A proline at the start of a short helix, with an aspartate on one side and a histidine on the other, marks our site on enoyl-CoA hydratase from Paracoccus.

Here is the target: MNRTRAGLMIAVLILAACRFPTDPDHTAQSVEGGTLKVGALTPLETTDRTAVERIAAAFDADLRIIENDPHRLFAMLEEGSVQIVAGNIPEDTPFKSSVALTDPIGDLRLSGETKQRVLAVKQGENAFLIRVNRALARSAHE

And here is our starting nanobody: QVQLQESGGGLVQAGGSLRLSCAASGNIDGDYWSGWYRQAPGKEREFVAAINPDGRTSYADSVKGRFTISRDNAKNTVYLQMNSLKPEDTAVYYCASFWWGYWGQGTQVTVSS

Every structure and outcome we discuss is computed, and none is measured. Numbering runs sequentially along each chain, without an antibody scheme.

At the outset, the binder's Trp33 lies against that proline, Pro70, and its neighbour Asp69, while hydrogen-bonding to the target's Leu41 backbone. Binder Tyr32 rests on target Thr42 and Pro43, and framework Phe47 meets target His71. We compare each candidate with the best design so far, the baseline.

## Candidate 1

The p.Ser58Asn, p.Trp99Glu and p.Gly101Lys variant, set against the start, is a stronger predicted binder. In CDR2, Asn58 hydrogen-bonds to target Asn68 as well as Asp69. In CDR3, position 99 trades target Ile89 for Leu41 and Pro70, and Lys101 gains a salt bridge to target Asp92. The pose also shifts, so we cannot apportion credit. All three changes carry forward.

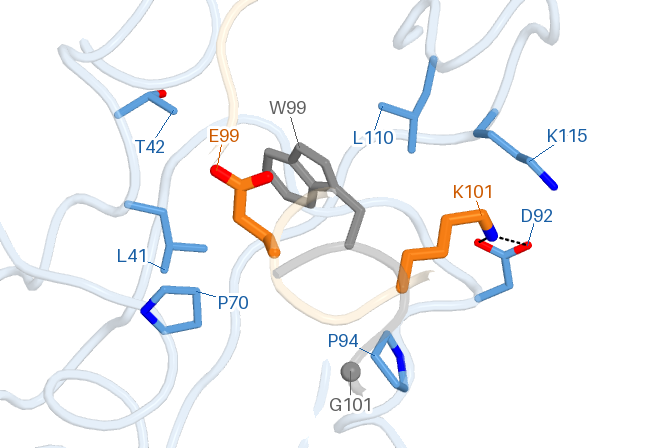
Here are p.Trp99Glu and p.Gly101Lys near target Pro70 and Asp92, with old side chains gray, new ones orange and target residues blue. Throughout, dashed lines are the polar contacts of just the one model drawn; the description keeps to bonds found in a majority of the models.

## Candidate 2

After p.Arg56Val and p.Tyr102Asp, predicted affinity is higher, and we keep both. Neither new residue holds a contact, and CDR2 loses Arg56's hydrogen bond to the target's Glu67 backbone. The benefit may be indirect: binder Asn27 and Asp29 gain backbone hydrogen bonds to target Ser111, and binder Gln1 reaches target Glu113.

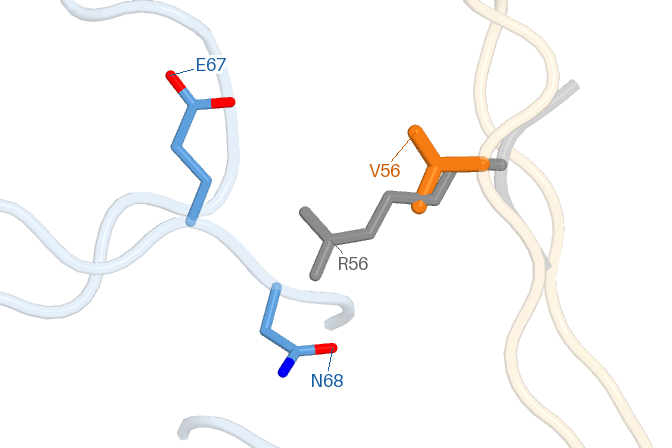
We see p.Arg56Val beside target Glu67 and Asn68.

## Candidate 3

After p.Gly30Arg and p.Lys101Pro, the binder is expected to hold on far more loosely than the baseline. Gly30 in CDR1 had grazed target Leu110, and Lys101 had rested on target Pro94. No reliable pose emerges, though proline may distort CDR3.

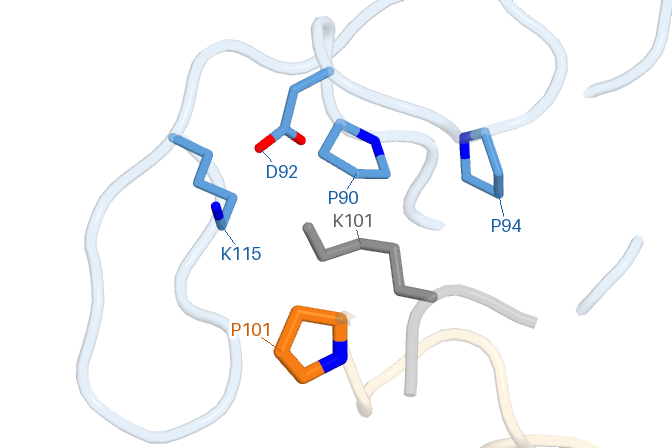
This overlays p.Lys101Pro on the earlier pose, near target Asp92 and Pro94.

## Candidate 4

The p.Phe98Ser and p.Asp102Tyr variant is a stronger predicted binder than the baseline, and replaces it. In CDR3, Ser98 gives up phenylalanine's faint contact with target Leu110 and Ser111, while the restored Tyr102 just brushes Ser111. These contacts don't explain the gain.

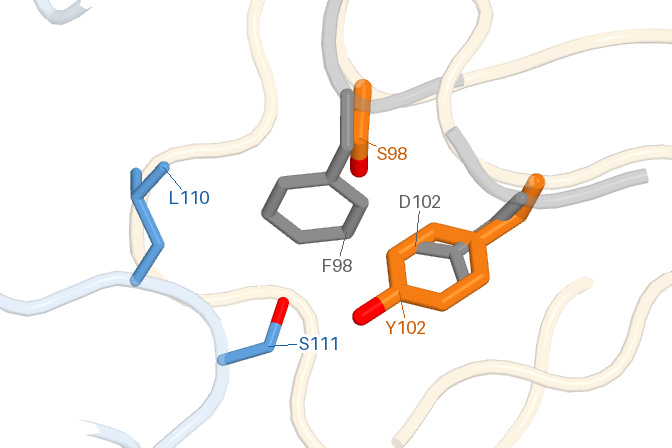
Here are p.Phe98Ser and p.Asp102Tyr with target Leu110 and Ser111.

## Candidate 5

After p.Tyr59Arg and p.Glu99Arg, computed affinity is far lower. Binder position 59 keeps its backbone hydrogen bond to target Arg72, while 99 leaves target Pro70 for Leu41, Asn88 and Leu110. Losing the proline contact, or adding positive charge near Arg72, may be the cost.

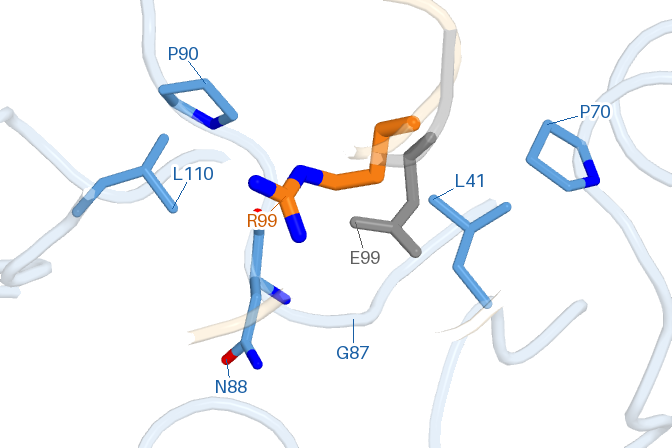
We see p.Glu99Arg among target Leu41, Pro70 and Asn88.

## Candidate 6

After p.Tyr32Gln, p.Ala50Leu and p.Asn58His, the modelled grip is far looser, with no dependable pose. In the baseline, Tyr32 covers target Thr42 and Pro43, while Ala50 and Asn58 both meet target Asp69. Larger CDR2 side chains may crowd that aspartate.

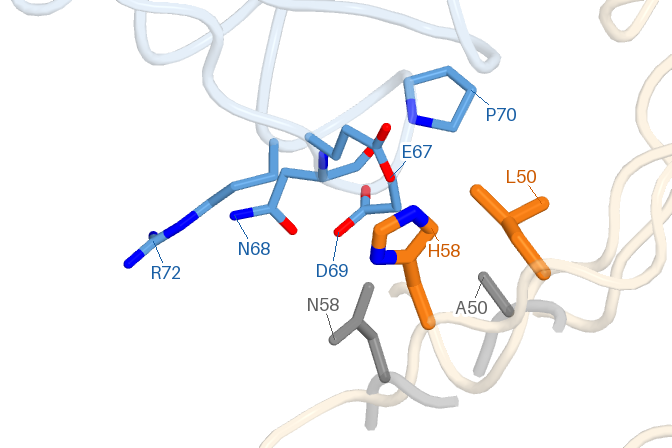
Here are p.Asn58His and p.Ala50Leu around target Asn68 and Asp69.

## Candidate 7

The p.Trp33Phe, p.Asn58Ser and p.Lys101Gly variant is predicted to be a far weaker binder, and its placement is uncertain. Phenylalanine lacks the ring NH of Trp33, a residue that hydrogen-bonds to the target backbone at Leu41 and Asn68. Glycine cannot bridge to target Asp92. Either loss could matter.

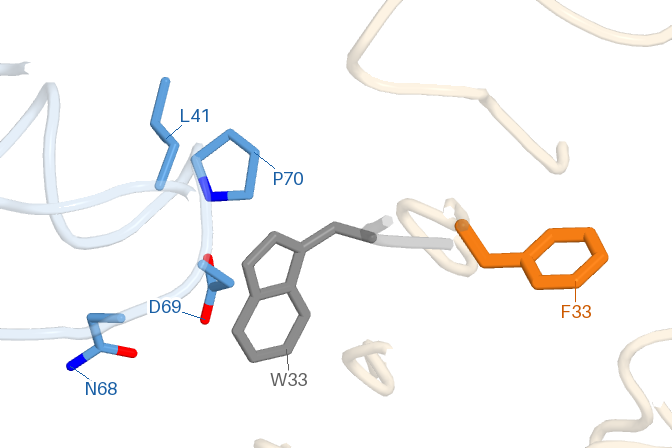
This overlays p.Trp33Phe on the earlier pose, by target Leu41 and Asn68.

## Candidate 8

After p.Asn58Ser and p.Glu99Phe, predicted affinity is much lower. Phe99 keeps target Pro70 and adds Leu41, Phe74, Thr93 and Phe95, but the shorter Ser58 loses target Asn68 and Arg72. Broader hydrophobic contact, then, doesn't guarantee a better design.

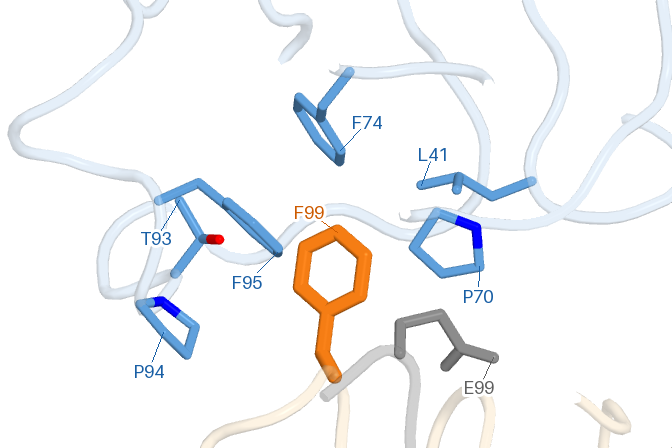
We see p.Glu99Phe among target Pro70, Phe74 and Phe95.

## Candidate 9

After p.Tyr32Ile and p.Asn58Ser, the binder is expected to hold on much more loosely. Ile32 keeps target Thr42 but loses Pro43. Ser58 hydrogen-bonds to target Asp69 and Arg72, yet both it and binder Trp33 lose their bonds to target Asn68, which may weaken the centre of the interface.

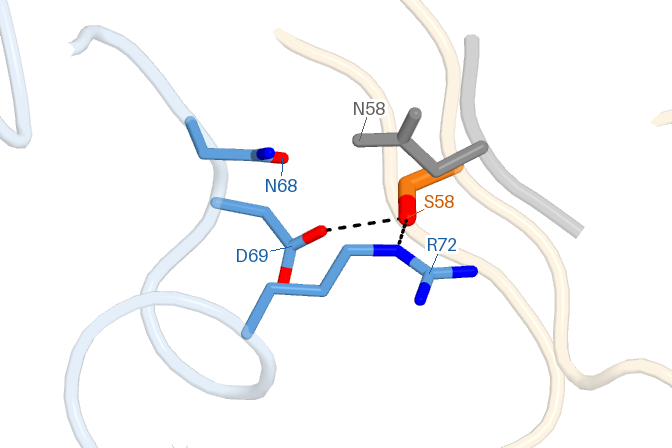
Here is p.Asn58Ser with target Asn68, Asp69 and Arg72.

## Candidate 10

The p.Trp33Tyr, p.Val56Arg and p.Glu99Phe variant is a far weaker computed binder, without a trustworthy pose. Val56 had no lasting contact, whereas Trp33 and Glu99 both lay against target Pro70, so disturbed packing there is a plausible cause.

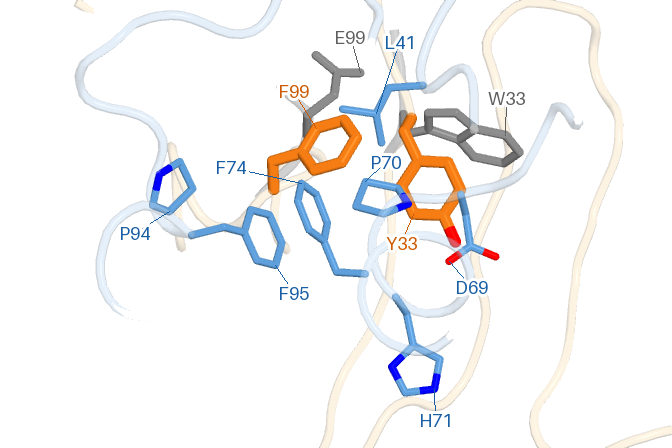
This overlays p.Trp33Tyr and p.Glu99Phe on the earlier pose, around target Pro70.

## Candidate 11

After p.Trp33Phe, p.Glu99Asn and p.Lys101Gly, modelled affinity is far lower. We have no reliable pose to read, but the changes alter the packing partners of target Pro70 and remove the charge that paired with target Asp92.

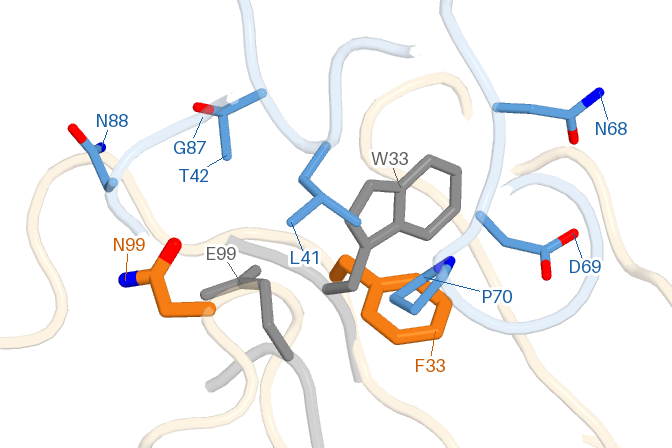
We see p.Trp33Phe and p.Glu99Asn near target Leu41 and Pro70.

## Candidate 12

After p.Asp29Asn, p.Trp33His and p.Lys101Tyr, the predicted hold is far looser, and the pose is unresolved. Asp29 bonded to target Ser111 through backbone atoms, which asparagine retains. Suspicion therefore falls more on the smaller ring at binder position 33 and the missing charge at 101.

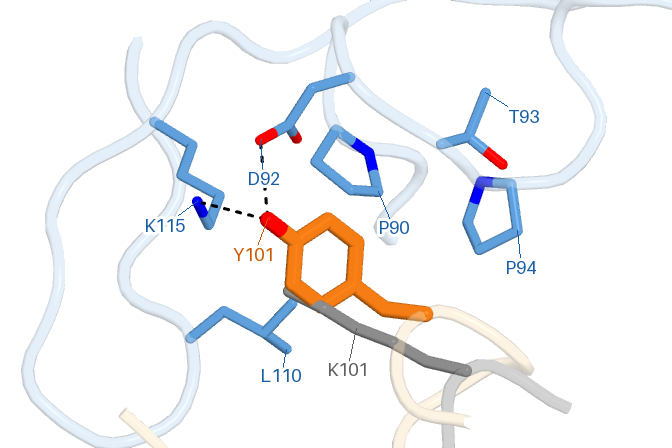
Here is p.Lys101Tyr near target Asp92 and Pro94.

## Candidate 13

The p.Asn58Val, p.Glu99Phe and p.Lys101Trp variant, against the baseline, is a much weaker predicted binder. Val58 touches target Asp69 without hydrogen bonding, Phe99 leaves target Pro70, and Trp101 trades the salt bridge for contact with target Pro94. Nonpolar packing seems a poor substitute for those polar pairings.

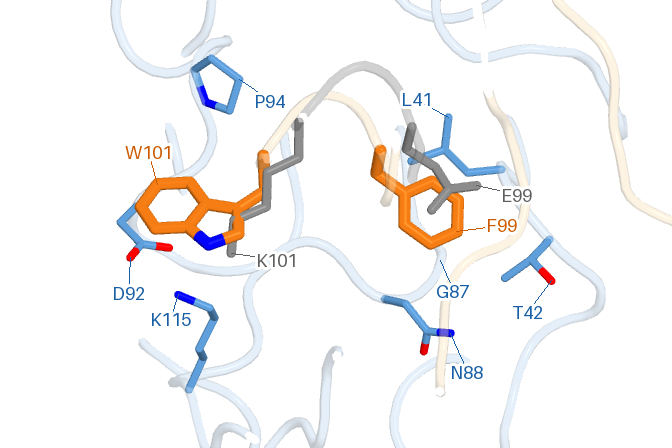
We see p.Lys101Trp and p.Glu99Phe with target Leu41, Asp92 and Pro94.

## Candidate 14

After p.Tyr32Ile and p.Lys101Ile, expected affinity is lower. Ile32 again loses target Pro43, and Ile101 rests on target Pro90 instead of pairing with Asp92. CDR1 also loses hydrogen bonds, from Asp29 to target Ser111 and from Trp33 to target Leu41, so the damage may be distributed.

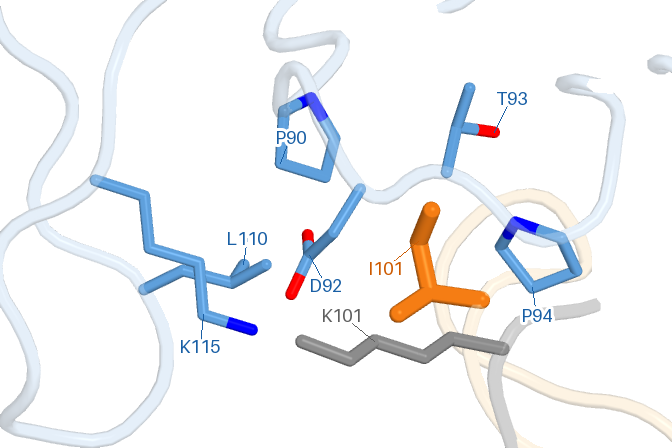
Here is p.Lys101Ile beside target Pro90 and Asp92.

## Candidate 15

After p.Asp29Glu, p.Tyr32Ile and p.Glu99Trp, the binder is predicted to hold on far more loosely, and cannot be placed reliably. The old residues met target Ser111, Pro43 and Pro70 respectively, so several patches may suffer together.

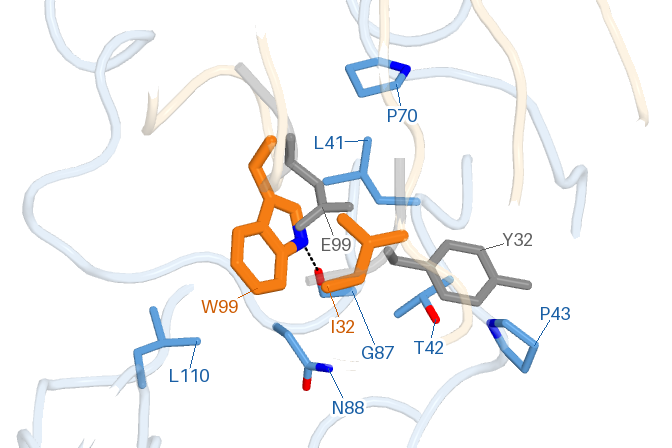
We see p.Glu99Trp and p.Tyr32Ile near target Thr42, Pro43 and Pro70.

## Candidate 16

The p.Asn27Glu and p.Asn58Met variant is a far weaker modelled binder, with no convincing pose. Asn27 had nestled against target Ser111. Methionine cannot reproduce Asn58's hydrogen bonds to target Asn68 and Asp69, which probably contributes.

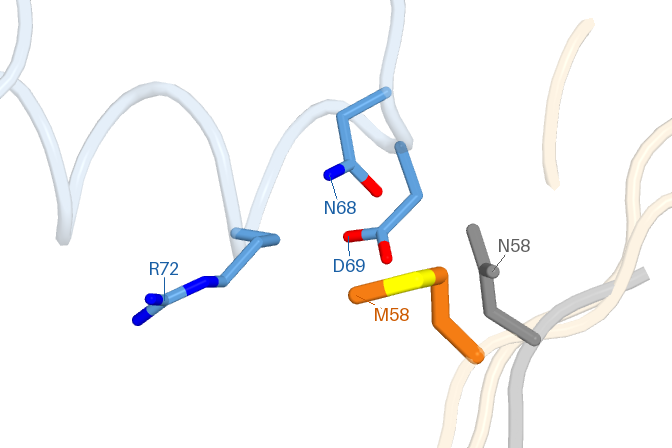
Here is p.Asn58Met with target Asn68, Asp69 and Arg72.

## Candidate 17

After p.Gly30Phe and p.Lys101Asp, computed affinity is much lower. The pose is uncertain, but Asp101 could repel target Asp92, which lysine attracted, and Phe30 adds bulk where glycine skimmed target Leu110.

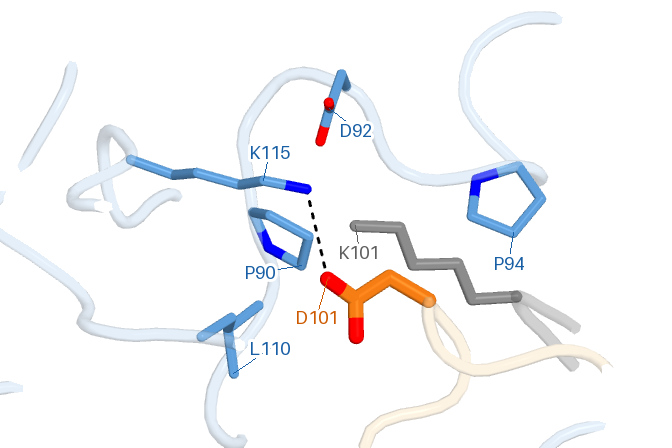
We see p.Lys101Asp near target Asp92 and Lys115.

## Candidate 18

After p.Glu99Trp and p.Lys101Gly, both returns to starting residues, the predicted grip is far looser. Trp99 leaves target Pro70 for Leu41, Thr42 and Asn88, and Gly101 forfeits the salt bridge. This supports the binder's Glu99 and Lys101 as a pair, without separating them.

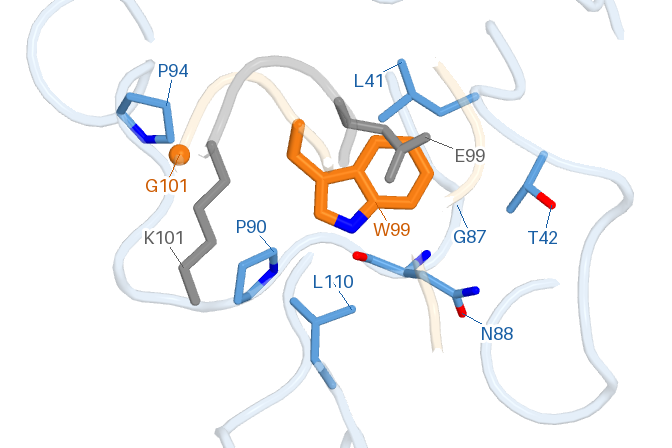
Here are p.Glu99Trp and p.Lys101Gly with target Asn88 and Asp92.

## What this target wants

Our best design is candidate 4, predicted to bind far better than the start. It carries p.Arg56Val, p.Ser58Asn, p.Phe98Ser, p.Trp99Glu and p.Gly101Lys.

Here is its sequence: QVQLQESGGGLVQAGGSLRLSCAASGNIDGDYWSGWYRQAPGKEREFVAAINPDGVTNYADSVKGRFTISRDNAKNTVYLQMNSLKPEDTAVYYCASSEWKYWGQGTQVTVSS

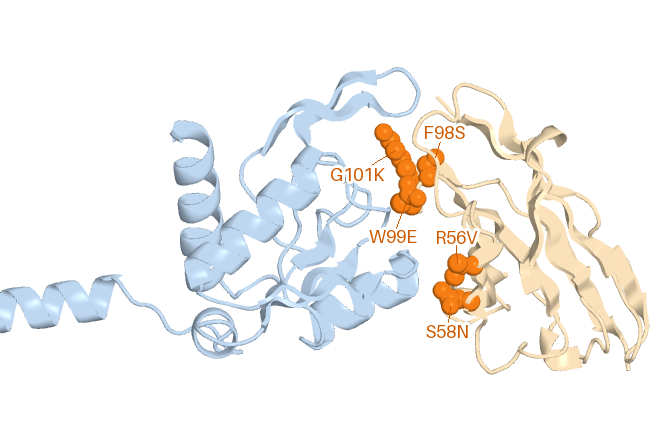
The whole complex shows the target in pale blue, the binder in pale orange, and side chains differing from the start as orange spheres.

No change is tested alone, so our lessons are inferences. In CDR1, the predictions favor tryptophan at 33, combining a broad ring against target Pro70 with hydrogen bonding to the target's backbone, and tyrosine at 32, covering target Thr42 and Pro43. That loop's backbone also holds target Ser111, while framework Tyr37 and Phe47 meet target His71.

Elsewhere on the binder, they favor asparagine at 58 to hydrogen-bond with target Asn68 and Asp69, glutamate at 99 and tryptophan at 100 against target Pro70, and lysine at 101 to pair with target Asp92, despite the target's nearby Lys115.

They argue against shrinking the binder's aromatics at 32 and 33, putting bulky residues at 99, or giving up the polar pairings at 58 and 101, even in exchange for more hydrophobic contact.